Mutating a minibinder against NusB

The target was the transcription antitermination protein NusB from Legionellales.

Target sequence: MSKPQQTTKKQPMSARRRARAAAVQALYQLELKQHTVDDVYSQCLEYYSAERWDRDYFKVLLYGTIEQLSVLDGIMQSVLDRDIQSLTPVELAVLRVALYELKIRVDVPGPVVINEALELAKSFGTEEGYRYINGVLDALLTSLRPSHK

Starting binder: RRRRRRLRKILQLLFLLFFYEQFFGGDDDIEELKEVAKIQKNSIFSDDDDDDDDDFTDSDLESVIGEFRYLKKNFSKKDLLSFLFRLILSFQ

Predicted structure:
């Protein structure tokens, strides 16, 4: 009956990290061009209806990223050494969410945004993509989060 | 046409199961996986119009779960996600 807590097992991701993951999933699905943003949003809420996660932050990330999509892609393309469409769908989705957070969610520290993006990339086994994502986001950090003193 | 639409939905279910396992659960509890797959299947197959194939049985769901576990065991996540993306896209 009394069992010590298992700290070696994978702990559930935080409610906000799950929101970021769901936003990546939604953007991945939107690249298939089969559904509207509203469709994908509603589907994600149903898919994870029994789970504990930050649905409000997911909505903010998804609709905010889509609303800013042209601007975010333009910013990303300014530092990419290749066409934006040569990125894998997961890499593209991770970068789009991260750039939205860097640009718009100033309440989230820049290093936190980058760390969360890298954790998402690791979760999909993208060793080469992980390093590339880190380079892109690090190059943009200074310009999107300049010092104000 | 109808066969292509059904296959597309099965591929979408496989894709969503990979995302679920990464971020919401995925502790190799097959009964938990089955319960989540049922929720996702109901969403994917019940949102279409009434003239779509409604013959997606519990046996079909068991087959998709078996395929998911096989693919997870035999392929890297990166390769599988890229493959599923290209395959689903081909049914547009």
């Amino acid at each position: 009956m009394s069992k010590p807590q298992q700290t070696t097992k994978k702990q559930p991701m935080s409610a906000r990290r799950r929101a970021r993951a769901a936003a990546v999933q939604a953007l991945y699905q939107l690249e298939l061009k089969q559904h509207t943003v509203d469709d994908v949003y509603s589907q994600c809420l149903e898919y994870y209806s029994a789970e504990r996660w930050d649905r409000d932050y997911f909505k903010v990330l998804l609709y905010g990223t889509i609303e800013q999509l042209s601007v975010l892609d333009g910013i990303m393309q300014s530092v990419l050494d290749r066409d934006i469409q040569s990125l894998t769908p997961v890499e593209l989705a991770v970068l789009r969410v991260a750039l939205y957070e860097l640009k718009i969610r100033v309440d989230v520290p820049g290093p936190v945004v980058i760390n969360e993006a890298l954790e998402l990339a690791k979760s999909f086994g993208t060793e080469e993509g992980y390093r590339y994502i880190n380079g892109v986001l690090d190059a943009l950090l200074t310009s999107l989060r300049p010092s104000h003193k | 046409r109808r066969r292509r639409r059904r296959l597309r939905k099965i591929l979408q279910l496989l894709f969503l199961l990979f995302f679920y396992e990464q971020f919401f659960g995925g502790d190799d509890d097959i009964e938990e996986l089955k319960e989540v797959a049922k929720i996702q299947k109901n969403s994917i197959f019940s949102d279409d119009d009434d003239d779509d194939d409604d013959d997606f049985t519990d046996s079909d769901l068991e087959s998709v779960i078996g395929e998911f576990r096989y693919l997870k065991k035999n392929f890297s996540k990166k390769d599988l996600l890229s493959f599923l993306f290209r395959l689903i896209l081909s049914f547009q």

Every structure and binding effect described here was computed, not measured.

The first mutant combined p.Tyr20Arg and p.Leu81Ile. Binder Tyr20, in helix 1, had rested against target Tyr48, while Leu81, in helix 4, touched target Phe124 and made a backbone hydrogen bond with Tyr28. With both introduced, predicted affinity held steady, so the starting design remained the current lead. Arg20 lay against the target's Tyr47 and Tyr48 and formed a salt bridge with Glu51, while Ile81 lost the bond to Tyr28. A gain and a loss may have cancelled.

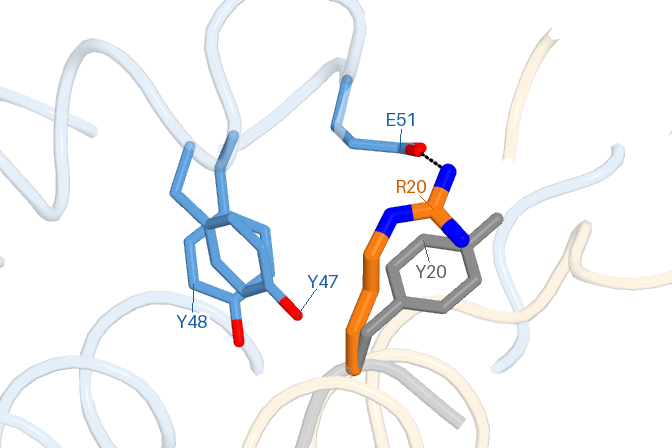
p.Tyr20Arg beside target Tyr47, Tyr48 and Glu51, with the old side chain gray, the new one orange and target residues blue. Throughout, dashed lines are the polar contacts of just the one model drawn; some don't hold up in repeat predictions, and the text doesn't count them.

Next came p.Ile30Val, p.Gln40Phe, p.Leu81Phe and p.Phe85Leu. In helix 2, Ile30 had no lasting target contact and Gln40 leaned on target Tyr47. In helix 4, Leu81 touched target Tyr28 and Phe124, and Phe85 touched Tyr28, Glu31, Leu32 and Pro89. Predicted affinity was severely compromised. The mutant could not be placed reliably on the target, and no single mutation could be blamed.

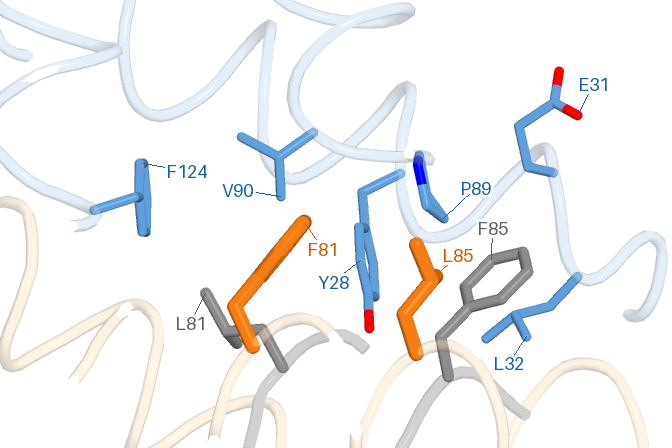
p.Phe85Leu and p.Leu81Phe laid onto the earlier pose, near target Tyr28, Leu32 and Phe124.

The following mutant paired p.Phe19Trp with p.Ile39Leu. Phe19, in helix 1, had sat against target Gln25 and Phe124, and Ile39, in helix 2, only grazed target Glu46 and Tyr47. Here the pair sharply lowered predicted binding. No dependable binding mode emerged. The larger indole may have been hard to accommodate in this particular design.

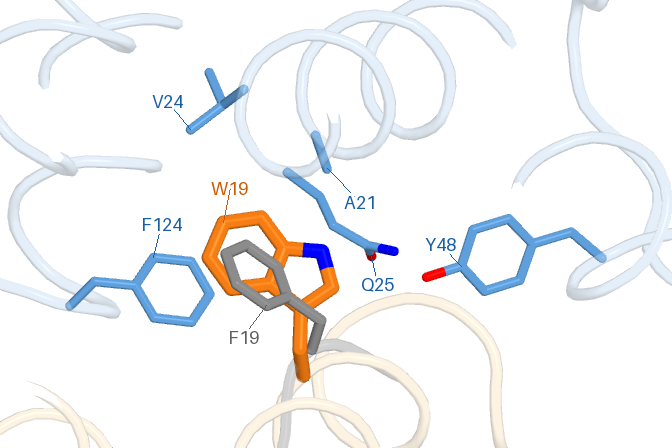
p.Phe19Trp near target Ala21, Val24, Gln25 and Phe124.

The mutation p.Leu89Met changed a helix 4 residue that lay against target Leu32. Modelled binding was essentially unaffected, and it was not kept. Met89 only brushed Leu32, while binder Lys78 picked up a contact with target Gly125. A snug fit to Leu32 apparently mattered little.

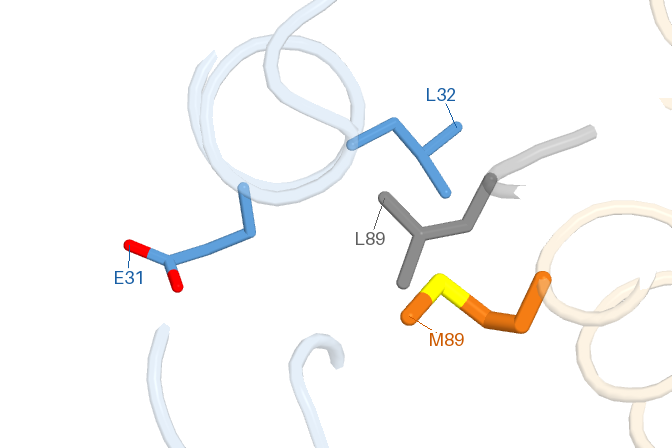
p.Leu89Met beside target Glu31 and Leu32.

Then p.Ile39Leu was tried alone, at the position grazing target Glu46 and Tyr47. In predicted binding, this binder was on par with the current lead, which stayed in place. Leu39 made similarly faint contacts, now including target Ser49. That pointed to the tryptophan, alone or in combination, as the trouble in the earlier pair.

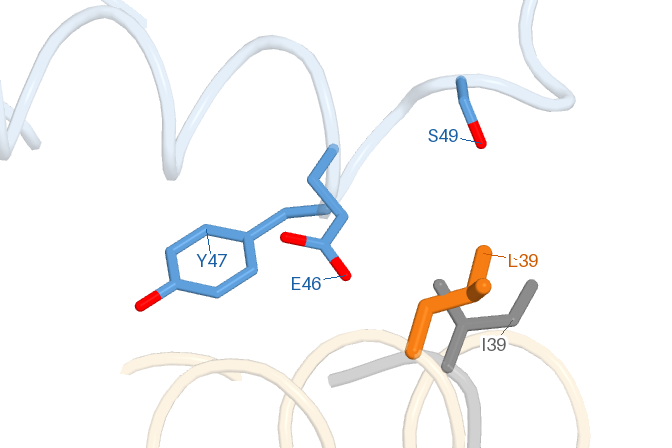
p.Ile39Leu near target Glu46, Tyr47 and Ser49.

The mutation p.Tyr20Arg was also tried alone, replacing the ring that rested on target Tyr48. The binder bearing it was predicted to stick far better and became the current lead. The pose shifted, with Arg20 lying against target Tyr47 and Tyr48 and forming the salt bridge with Glu51. Binder Leu16 and Leu17 gained backbone hydrogen bonds with target Tyr47, though Phe23 lost one with target Arg18.

Arginine probably suited this spot because its long side chain could stack against aromatic rings while delivering a positive charge to the glutamate. In hindsight, p.Leu81Ile had likely masked the benefit in the first mutant.

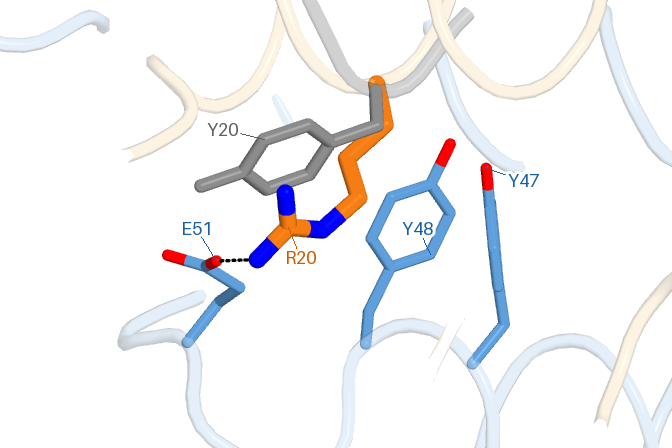
p.Tyr20Arg with target Tyr47, Tyr48 and Glu51.

On that background, p.Leu16Gln altered a helix 1 residue that nestled against target Gln25 and Gln29 and made a backbone bond with Tyr47. With it introduced, predicted affinity fell. Gln16 kept the backbone bond and added a hydrogen bond to Gln25, but lost contact with Gln29, and binder Leu81 left target Ser123. The new bond presumably did not repay the cost of taking a polar amide out of water.

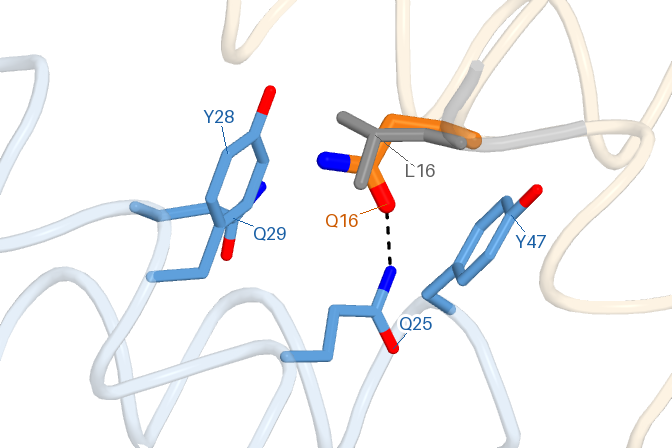
p.Leu16Gln among target Gln25, Tyr28, Gln29 and Tyr47.

The neighboring mutation p.Phe15Lys replaced a ring that sat against target Tyr28 and Phe124. Predicted affinity was badly compromised, and the model could not settle on a pose. Losing aromatic packing and putting a charge on a hydrophobic patch was the likely cause.

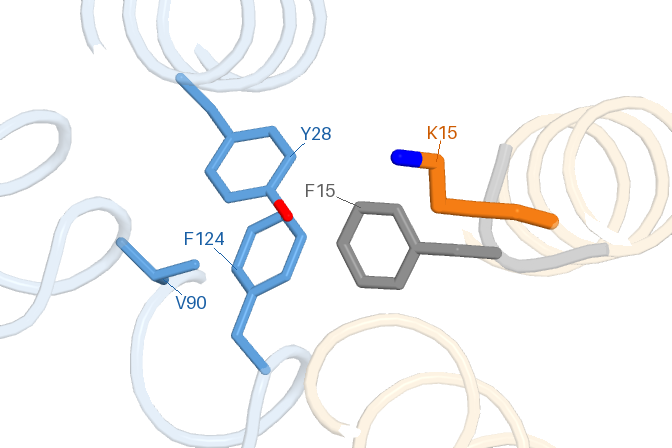
p.Phe15Lys near target Tyr28, Val90 and Phe124.

In helix 2, p.Gln40Ala and p.Asn42Lys came together. Gln40 had hydrogen bonded to target Gln43 and touched Tyr47, while Asn42 had no regular partner. Here the mutations raised predicted binding, and both were carried forward. Ala40 still touched Tyr47, and Lys42 formed a salt bridge with target Glu46, although binder Leu16 lost contact with target Gln29. The added charge pair was a plausible explanation, but the smaller residue at position 40 may have helped too.

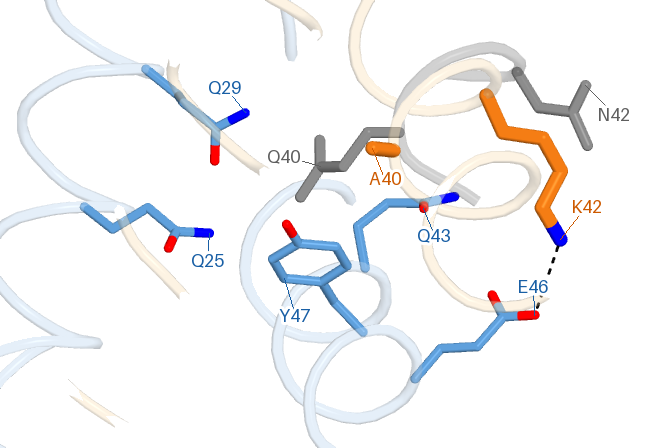
p.Gln40Ala and p.Asn42Lys near target Gln43, Glu46 and Tyr47.

The next mutant carried p.Phe19Trp, p.Gln22Ala, p.Ser43Ile and p.Phe85Leu. In the current lead, Phe19 touched target Ala21, Gln25 and Phe124, and Gln22, also in helix 1, hydrogen bonded to target Ser123. Ser43, in helix 2, bonded to target Gln29 and, through backbone, His35. Phe85 lay against target Tyr28, Thr88, Pro89 and Val90. Modelled binding improved, and the whole set was kept.

Trp19 hydrogen bonded to the backbone of target Ala21 and fitted against Ala21, Val24, Gln25 and Val90, while Ala22 made no lasting contact. Ile43 retained the His35 bond and leaned on target Gln43 and Tyr47, and Leu85 settled against target Val90 and Phe124. Both Trp19 and Leu85 had appeared in much weaker-ranked mutants, so context seemed to matter. Perhaps the shifted pose or the smaller residue at position 85 made room for the indole, but no mutation could be credited alone.

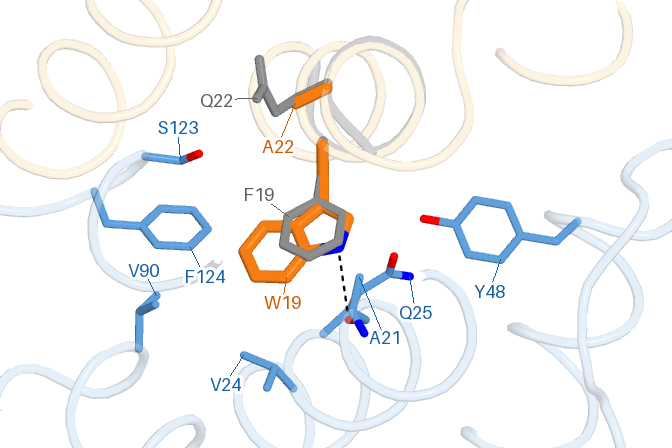
p.Phe19Trp and p.Gln22Ala near target Ala21, Val24, Gln25, Val90 and Ser123.

Then p.Leu17Ile and p.Arg20Gln were combined. Leu17, in helix 1, had made a backbone bond with target Tyr47, and Arg20 held target Tyr47, Tyr48 and Glu51. In predicted binding, this binder was far inferior to the current lead. Gln20 still touched both tyrosines but offered Glu51 only a neutral hydrogen bond. Ile17 hardly reached Tyr47, and binder Ser82 lost target Phe124. The missing salt bridge probably hurt, though the isoleucine may have shared the blame.

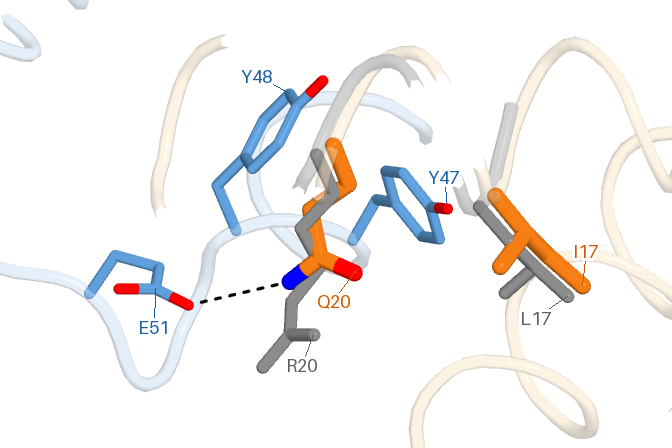
p.Arg20Gln and p.Leu17Ile beside target Tyr47, Tyr48 and Glu51.

The mutation p.Lys78Asn changed a helix 4 residue touching target Ser123. The binder bearing it was expected to stick about as well as the current lead, and it was not adopted. Asn78 kept the contact, suggesting that neither length nor charge mattered much here.

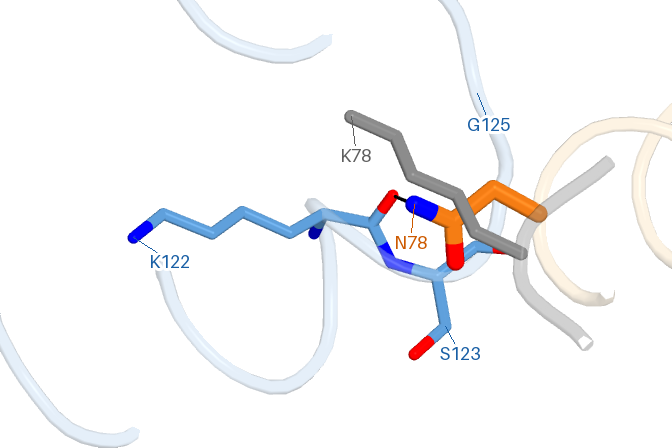
p.Lys78Asn near target Lys122, Ser123 and Gly125.

In helix 3, p.Phe68Tyr added a hydroxyl to a residue with no persistent target contact. With it introduced, predicted affinity held steady, and the current lead was retained. Tyr68 also stayed clear of the target, which probably explained the indifference. A new contact between binder Asp47 and target Lys33 brought no evident gain.

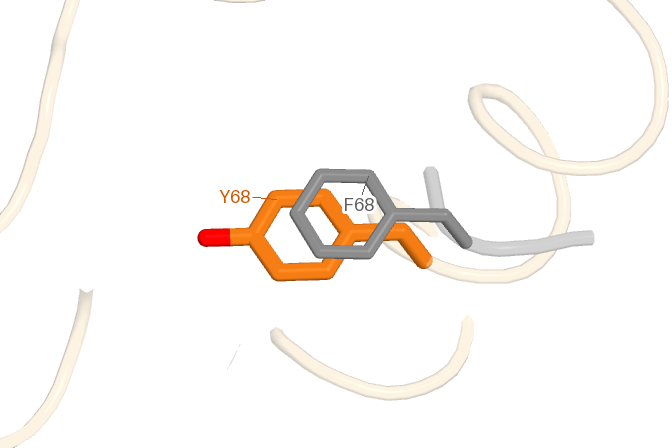
p.Phe68Tyr, with no target residue close enough to be drawn.

Another mutant joined p.Arg20His with p.Ile44Asp. Arg20 had engaged target Tyr47, Tyr48 and Glu51, and Ile44, in helix 2, only skimmed target Gln29. Predicted affinity was heavily compromised, with no trustworthy pose. Histidine, shorter and mostly neutral, was unlikely to replace the salt bridge, but the aspartate could also have been disruptive.

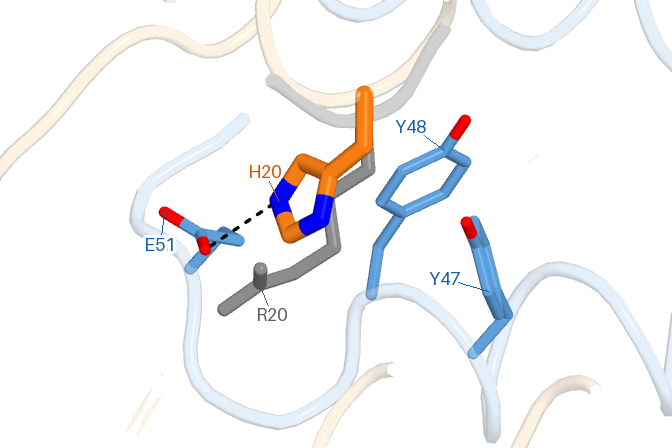
p.Arg20His near target Tyr47, Tyr48 and Glu51.

Next were p.Phe15Leu, p.Arg20Gln, p.Ile43Glu and p.Ile88Leu. Phe15 had rested on target Tyr28, which Ile88 in helix 4 just brushed. Arg20 held the tyrosine pair and Glu51 on the target, and Ile43 contacted target His35, Gln43 and Tyr47. Here predicted binding dropped steeply, and the placement became uncertain. Losing an aromatic ring, a salt bridge and a hydrophobic contact together could easily have done that, though their shares were unknown.

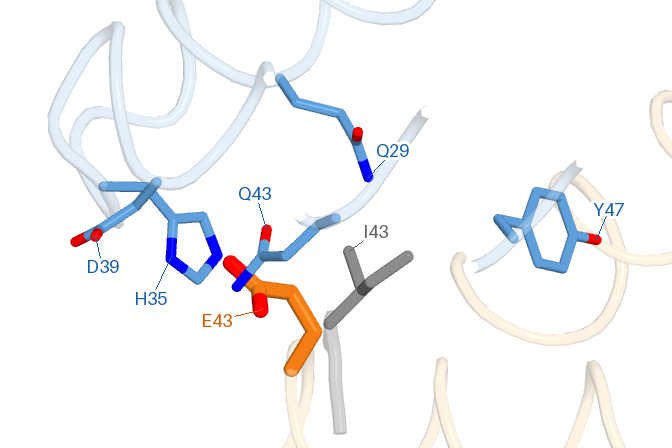
p.Ile43Glu laid onto the earlier pose, near target His35, Asp39, Gln43 and Tyr47.

The mutation p.Val36Phe was then paired with p.Ile88Leu. Val36, in helix 2, had sat against target Tyr47, and Ile88 lightly touched target Tyr28. Modelled binding suffered. Leu88 remained marginal, while Phe36 reached target Tyr47 and Tyr48. However, binder Arg20 lost its contact with Tyr47, Leu16 its backbone bond there, and Trp19 its bond to target Ala21. The bulky ring may have crowded helix 1 out of position, although it was not tested alone.

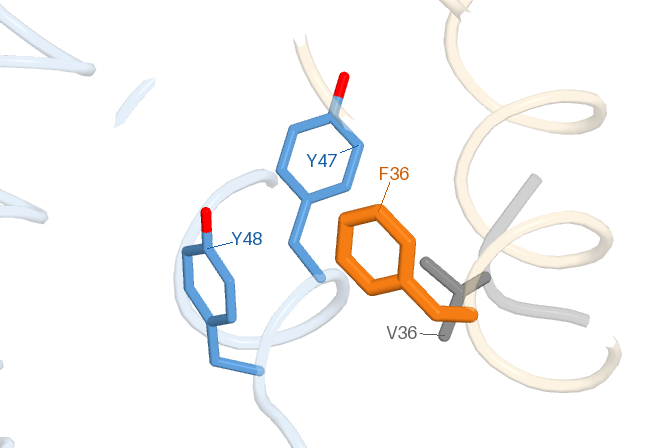
p.Val36Phe against target Tyr47 and Tyr48.

The best design overall carried p.Phe19Trp, p.Tyr20Arg, p.Gln22Ala, p.Gln40Ala, p.Asn42Lys, p.Ser43Ile and p.Phe85Leu. It was predicted to bind far better than the starting design, with a confidently modelled interface.

Final binder: RRRRRRLRKILQLLFLLFWREAFFGGDDDIEELKEVAKIAKKIIFSDDDDDDDDDFTDSDLESVIGEFRYLKKNFSKKDLLSFLLRLILSFQ

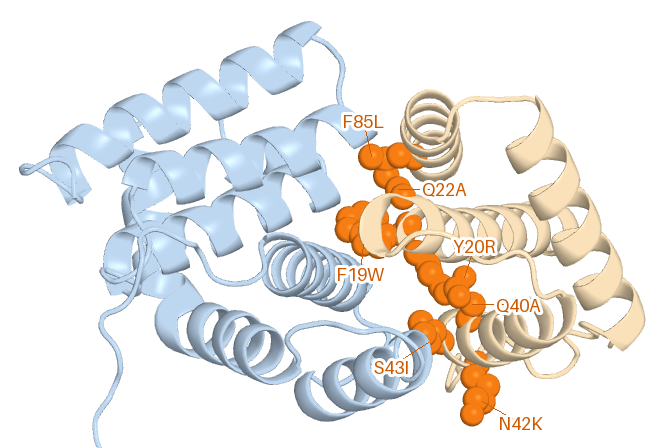
The whole final complex, with the target pale blue, the binder pale orange and side chains that differ from the start as orange spheres.

Above all, the predictions favored arginine at binder position 20, against target Tyr47 and Tyr48 and paired with Glu51. Elsewhere in helix 1, they favored a hydrophobic side chain at 16 by target Gln25 and an aromatic one at 15 by Tyr28. Binder Phe23, against target Ala21, Leu120 and Ser123, and Phe24, against target Arg18, Tyr48, Glu51 and Trp53, also carried the interface but were never varied.

In helix 2, the predictions favored compact or aliphatic side chains at 36, 39, 40 and 43 around target Tyr47, with Lys42 facing target Glu46. Binder Trp19 and Leu85, both against target Val90, were favored only as part of a set, while positions 68, 78 and 89 tolerated the swaps tried. The predictions argued against charge at 15, a polar residue at 16 and, less directly, against giving up Arg20, putting isoleucine at 81 or adding bulk at 36.